The target is a PIN domain-containing protein from Pleurocapsales.

Target sequence: MKYLLDTHSLLWAVFEPDKLSTKAQKIISDQNNIICVSLISLWEISIKQNIGRLDIPKGFFEVVREGGFEMLSLTIPQIQQYRTLPLHHRDPFDRILVVQARQQKLILITRDSEISKYDVKIVKA

Starting minibinder sequence: QEEEEEEEEEESAREFFVKLMKRNAKKAREYAAAEEDGDGEDAEEKIIEMLLILIRLFRPVIERLFQ

All structures and binding effects here are model predictions, and experiments could show something different.

Trial 1 makes R23L+F58I, and the variant is a poorer predicted binder. In the starting design, R23 on the binder's first helix rests against target F15 and forms a salt bridge with E16, while F58 on the second helix packs against target V14, V63 and F69. Leucine cannot make the salt bridge, and isoleucine may not fill the space of an aromatic ring. The variant cannot be placed reliably on the target, so both explanations are tentative. The starting design remains the parent sequence.

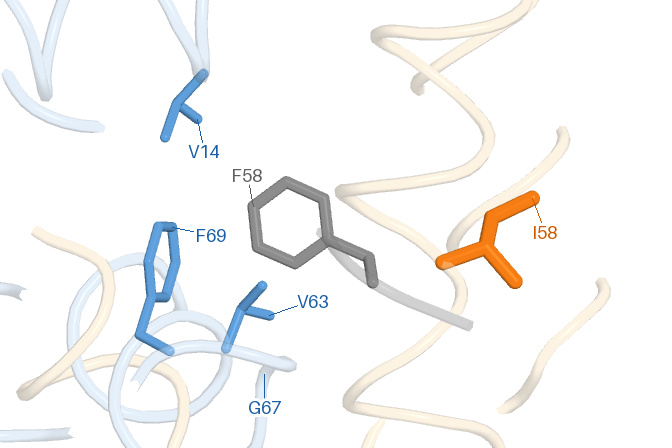
F58I is laid onto the earlier design's pose near target V14, V63 and F69, with the old side chain gray, the new one orange and target residues blue. Here and below, any dashes link polar atoms that lie close in one sampled model; the text follows the consensus of the predictions, so the two can differ.

Trial 2 makes N24R+E49M, and computed binding goes up sharply. On the first helix, N24 has no steady contact, whereas the longer arginine hydrogen-bonds to the backbone of target V14 and lies against P17. On the second, methionine gives up the hydrogen bond from E49 to target S29 but still packs on Q25. Binder R23 also loses its salt bridge. The new backbone bond may help, as may removing a charge from a packed position, but the two cannot be separated. Both mutations enter the parent sequence.

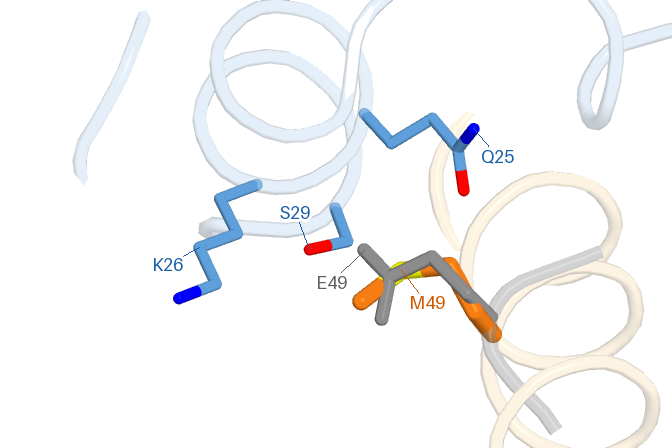
E49M is shown with target Q25, K26 and S29.

With M50N in trial 3, the design ranks worse. M50, on the binder's second helix, covers target P17 and D18, and the shorter, polar asparagine reaches only P17. Elsewhere, binder K27 loses its salt bridge with target D18, and binder F16 no longer touches target V14. Methionine's length and nonpolar surface probably help seat this part of the interface, and it stays.

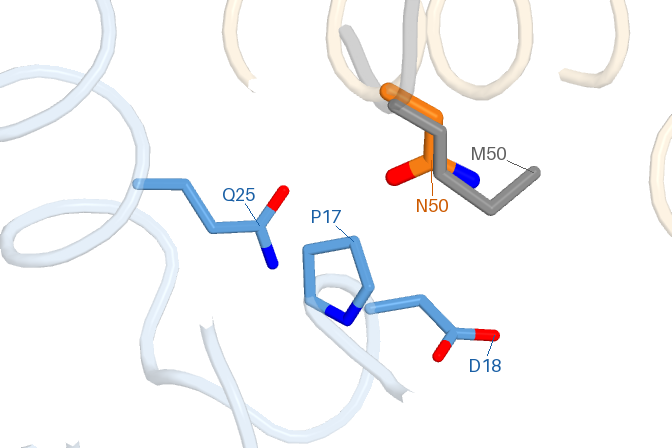
M50N is shown with target P17, D18 and Q25.

Trial 4 introduces A13M+F16V, and the pair is predicted to bind more tightly. Both sit on the first helix. The binder's A13 only grazes target V63, but methionine extends across E62, V63 and E66. Valine at binder position 16 keeps target P57, G59 and V63 while giving up V14, F15 and F60.

The surroundings adjust too: binder F17 leaves target V63, binder K19 meets target P57, and binder R23 and R24 gain hydrogen bonds to the backbone of target F15 and A13, respectively. Shifting bulk along the helix may let it settle more favorably, though neither mutation is tested alone. Both are carried forward.

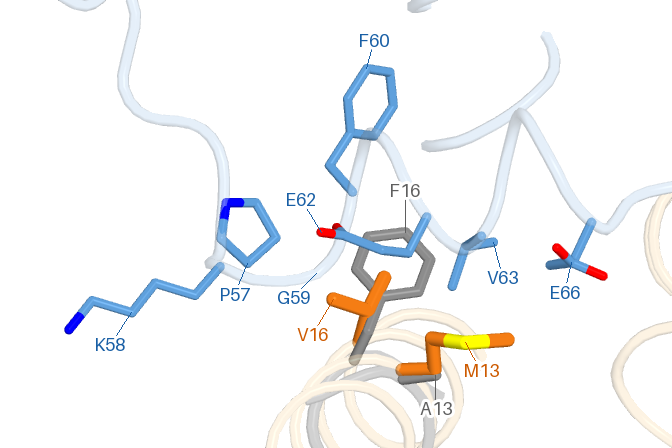
F16V and A13M are shown with target P57, G59, F60, E62, V63 and E66.

In trial 5, K19L makes the modelled interaction stronger. This first-helix position packs against P57, in a target loop, both before and after the mutation, so the contacts alone do not explain the gain. Plausibly, leucine suits the nonpolar proline ring better than lysine, whose charged tip needs water or a polar partner. L19 joins the parent sequence.

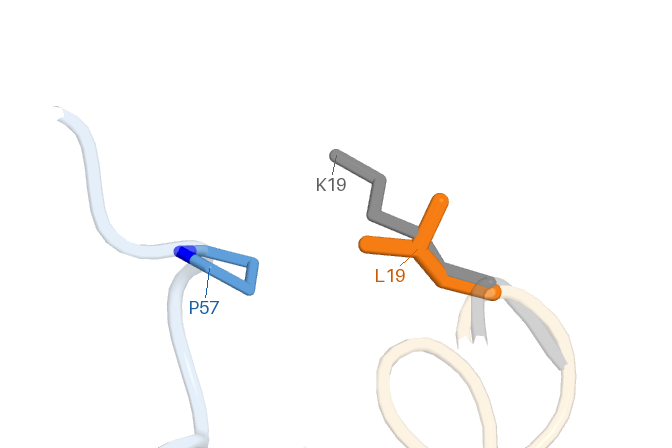
K19L is shown with target P57.

Trial 6 tries L20W+M49Y, which ranks far worse. In the parent sequence, L20 fits against target V14 and F15, and M49 lies along target Q25 and K26. Both replacements bring large, rigid rings that may not fit where slimmer side chains do. No dependable binding pose emerges to show whether either clashes, and the pair is dropped.

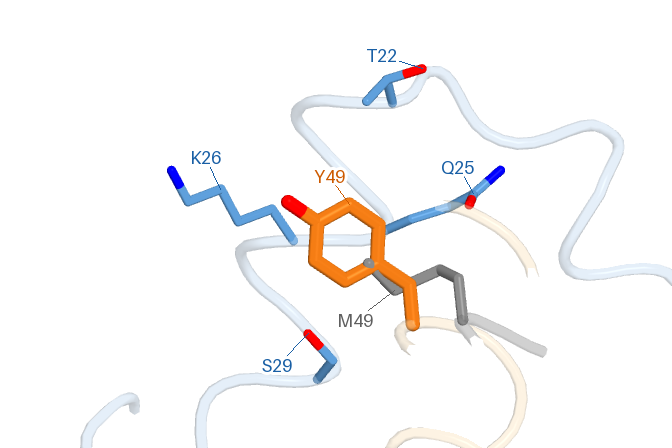
M49Y is shown with target T22, Q25, K26 and S29.

For E9N+I53D in trial 7, computed binding goes down steeply. Binder E9 forms a salt bridge with target R65, although it also lies close to the like-charged E62. Binder I53, on the second helix, nestles among target P17, Q25, I28 and S29. Asparagine would forfeit the salt bridge, and aspartate would put a charge on a partly nonpolar patch, where shedding water is costly. The variant has no trustworthy pose, so either could be responsible, and neither is kept.

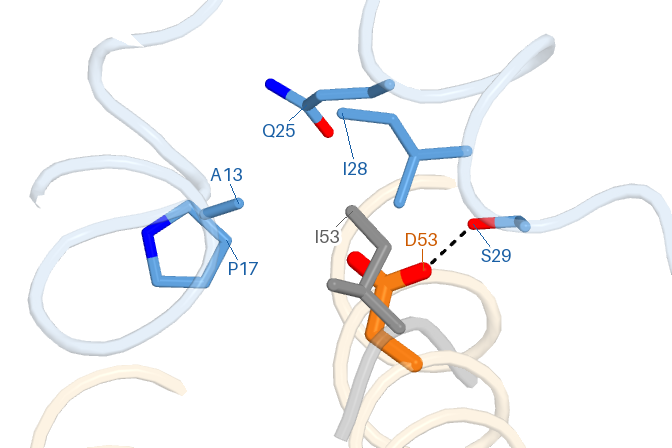
I53D is shown with target A13, P17, Q25, I28 and S29.

Trial 8 makes E3P, and the design ranks about the same. Neither residue has a steady contact with the target. Proline usually disrupts a helix, but so near the binder's N-terminus there is probably little to disturb. The parent sequence keeps E3.

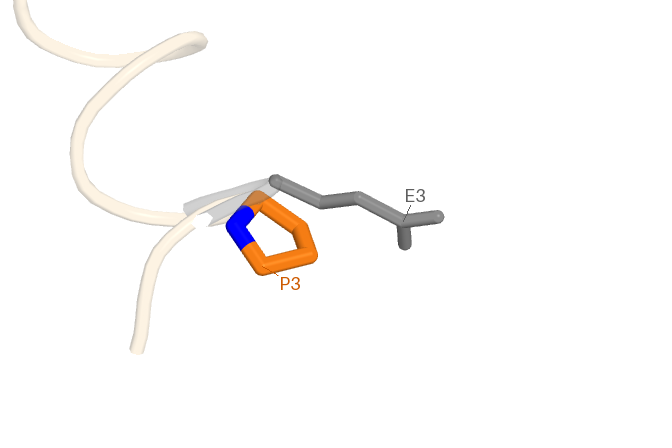
E3P is shown with no target residue close enough to draw.

S12E, in trial 9, leaves computed binding essentially unchanged. The binder's first-helix serine already touches target K58, and glutamate adds a salt bridge to it. However, the new charge also sits near target E62, and binder V61 loses contact with target V63. These effects may cancel, and an exposed salt bridge is often worth little because water competes for both charges. S12 is retained.

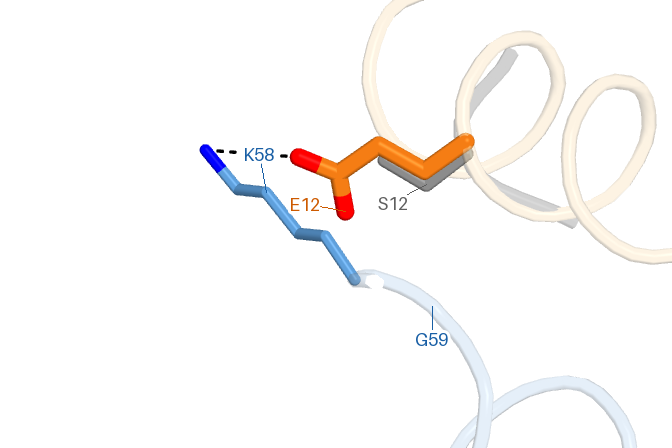
S12E is shown with target K58 and G59.

Trial 10 tests A33E, with no appreciable change in the modelled interaction. This position on the binder's first helix makes no lasting target contact as either alanine or glutamate, which likely explains why the added charge matters so little. The mutation is not carried forward.

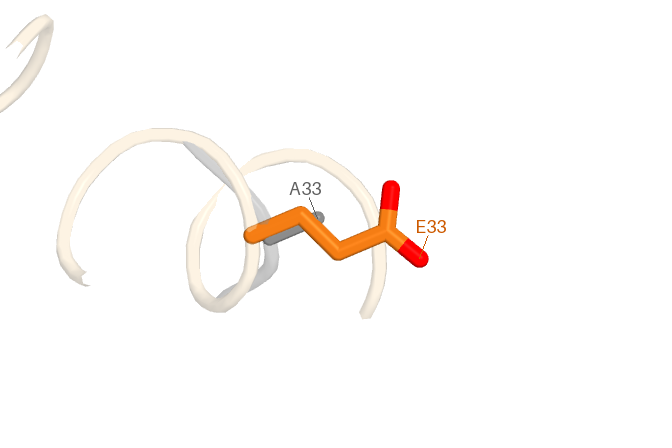
A33E is shown without target residues, as none lies near enough.

In trial 11, E2S+V61L ranks level with the parent sequence. Binder position 2 stays clear of the target, and on the second helix leucine packs against target V63 and E66 just as valine does. Binder R64 is no longer close to the like-charged target R65, with no evident net benefit. Position 61 appears to accept either nonpolar side chain, and the parent sequence is unchanged.

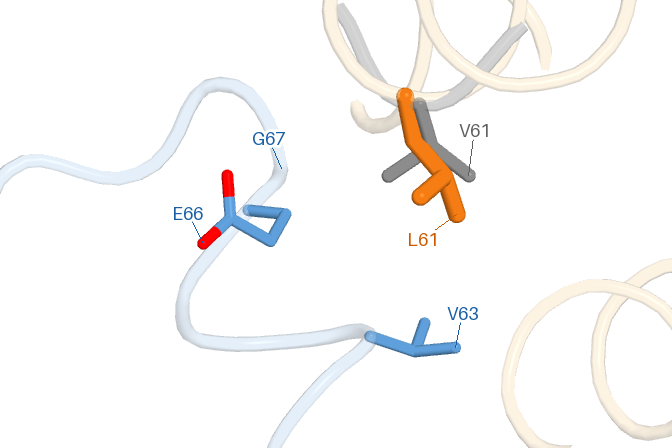
V61L is shown with target V63, E66 and G67.

Trial 12 combines M50N+V61L and is predicted to bind more weakly. L61 again packs on target V63 and E66, and binder F58 gains contact with target G67. N50, however, only brushes target P17 and D18, and binder Y31 loses both its hydrogen bond and its packing with D18. Since M50N ranks worse alone in trial 3 and V61L belongs to a neutral pair in trial 11, the asparagine is the likelier cause. Neither mutation is adopted.

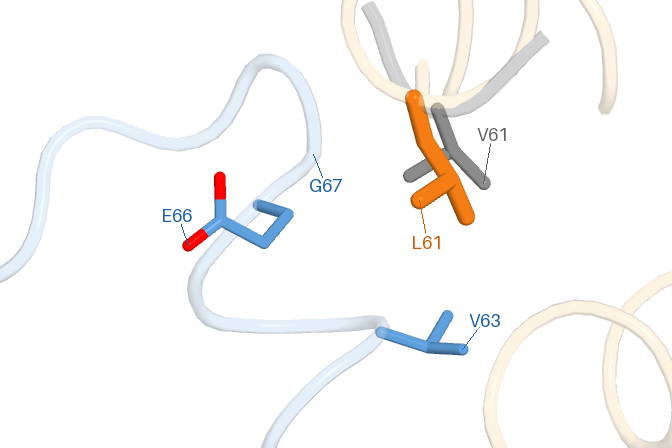
V61L is shown beside target V63, E66 and G67.

With L57Q+R64Y in trial 13, the modelled interaction gets much weaker. L57, on the binder's second helix, occupies a hydrophobic patch formed by target A13, I28 and F69, and its backbone hydrogen-bonds to that of G68. Further along, binder R64 makes a salt bridge with target E66. Glutamine would bring a polar amide into the patch, and tyrosine would remove the charge pairing. The variant's placement is too uncertain to check either idea, and the parent sequence stands.

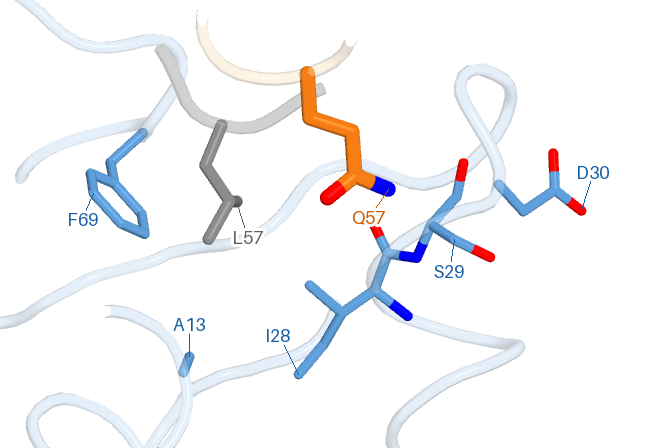
L57Q is laid onto the earlier design's pose near target A13, I28, S29, D30 and F69.

Trial 14 makes I53L+V61D, giving a far poorer predicted binder, again without a reliable pose. Aspartate at binder position 61 would set a negative charge against the nonpolar target V63 and the acidic E66, where valine and leucine both fit. I53L looks milder, but leucine branches differently and may sit less well between target P17 and I28, so it cannot be assumed harmless. Both are discarded.

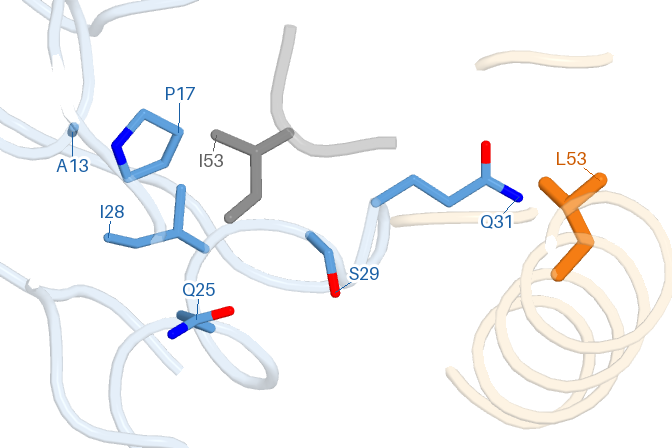
I53L is laid onto the earlier design's pose near target P17, Q25, I28 and S29.

In trial 15, L20I+R56M lowers computed binding by a large margin. Isoleucine preserves leucine's contacts with target V14 and F15. Methionine on the second helix still packs on target S29 and Q31, but it cannot replace the hydrogen bonds from R56 to the backbone of loop residues D30 and N33. Binder M49 also loses target K26, and binder F58 loses target F69. The missing hydrogen bonds are the most visible explanation, although isoleucine's shape could contribute. The parent sequence keeps L20 and R56.

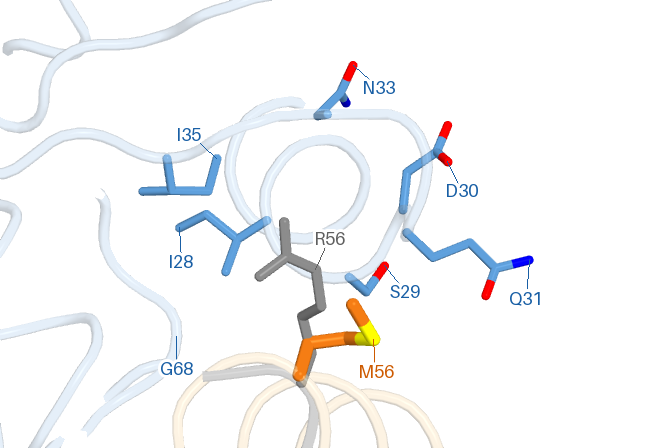
R56M is shown with target S29, D30, Q31 and N33.

Trial 16 introduces M50E+L57A, and the design ranks much worse. E50 still touches target P17 but brings its negative charge close to D18, which loses its hydrogen bond with binder Y31. A57 retains the backbone bond to target G68 and contact with F69, yet falls short of target A13 and I28. Binder I53 now touches target A13, while binder R24 loses its hydrogen bond to that residue and binder R23 stops packing on target F15. Charge repulsion and an underfilled hydrophobic patch may both contribute, and neither mutation is kept.

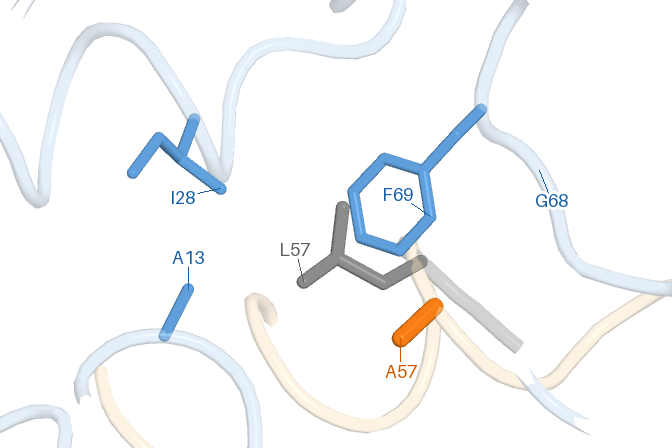
L57A is shown with target A13, I28, G68 and F69.

The best design overall is the parent sequence from trial 5, carrying A13M+F16V+K19L+N24R+E49M. It is a far better predicted binder than the starting design, and its interface is modelled with confidence.

Final sequence: QEEEEEEEEEESMREVFVLLMKRRAKKAREYAAAEEDGDGEDAEEKIIMMLLILIRLFRPVIERLFQ

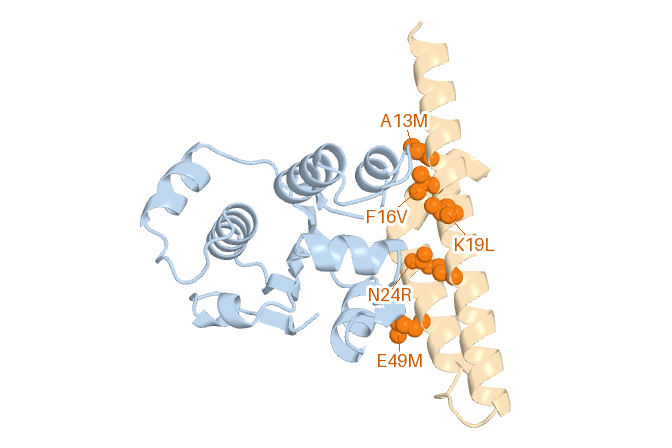
The whole final complex shows the target in pale blue, the binder in pale orange and the side chains that differ from the start as orange spheres.

Against this target, the predictions favor well-fitted nonpolar side chains on both binder helices. On the first, M13, V16 and L19 cover the target surface from P57 to E66, and L20 meets target V14 and F15. On the second, M49 lies along target Q25 and K26, M50 covers P17 and D18, and I53, L57 and F58 pack against the surface that includes target V14, I28, V63 and F69. Binder position 61 accepts valine or leucine.

Among polar contacts, the predictions favor arginines that reach the target's backbone: R23 to F15, R24 to A13 and V14, and R56 to D30 and N33. The best design also pairs binder K27 and Y31 with target D18, binder E9 with target R65, and binder R64 with target E66.

The predictions disfavor asparagine at binder position 50. With less certainty, because these mutations come in pairs, they argue against acids at binder positions 50, 53 and 61, a small or polar residue at 57, large rings at 20 and 49, and the loss of R56 or F58. The mutations tried away from the interface, and the extra salt bridge to target K58, offer no predicted gain.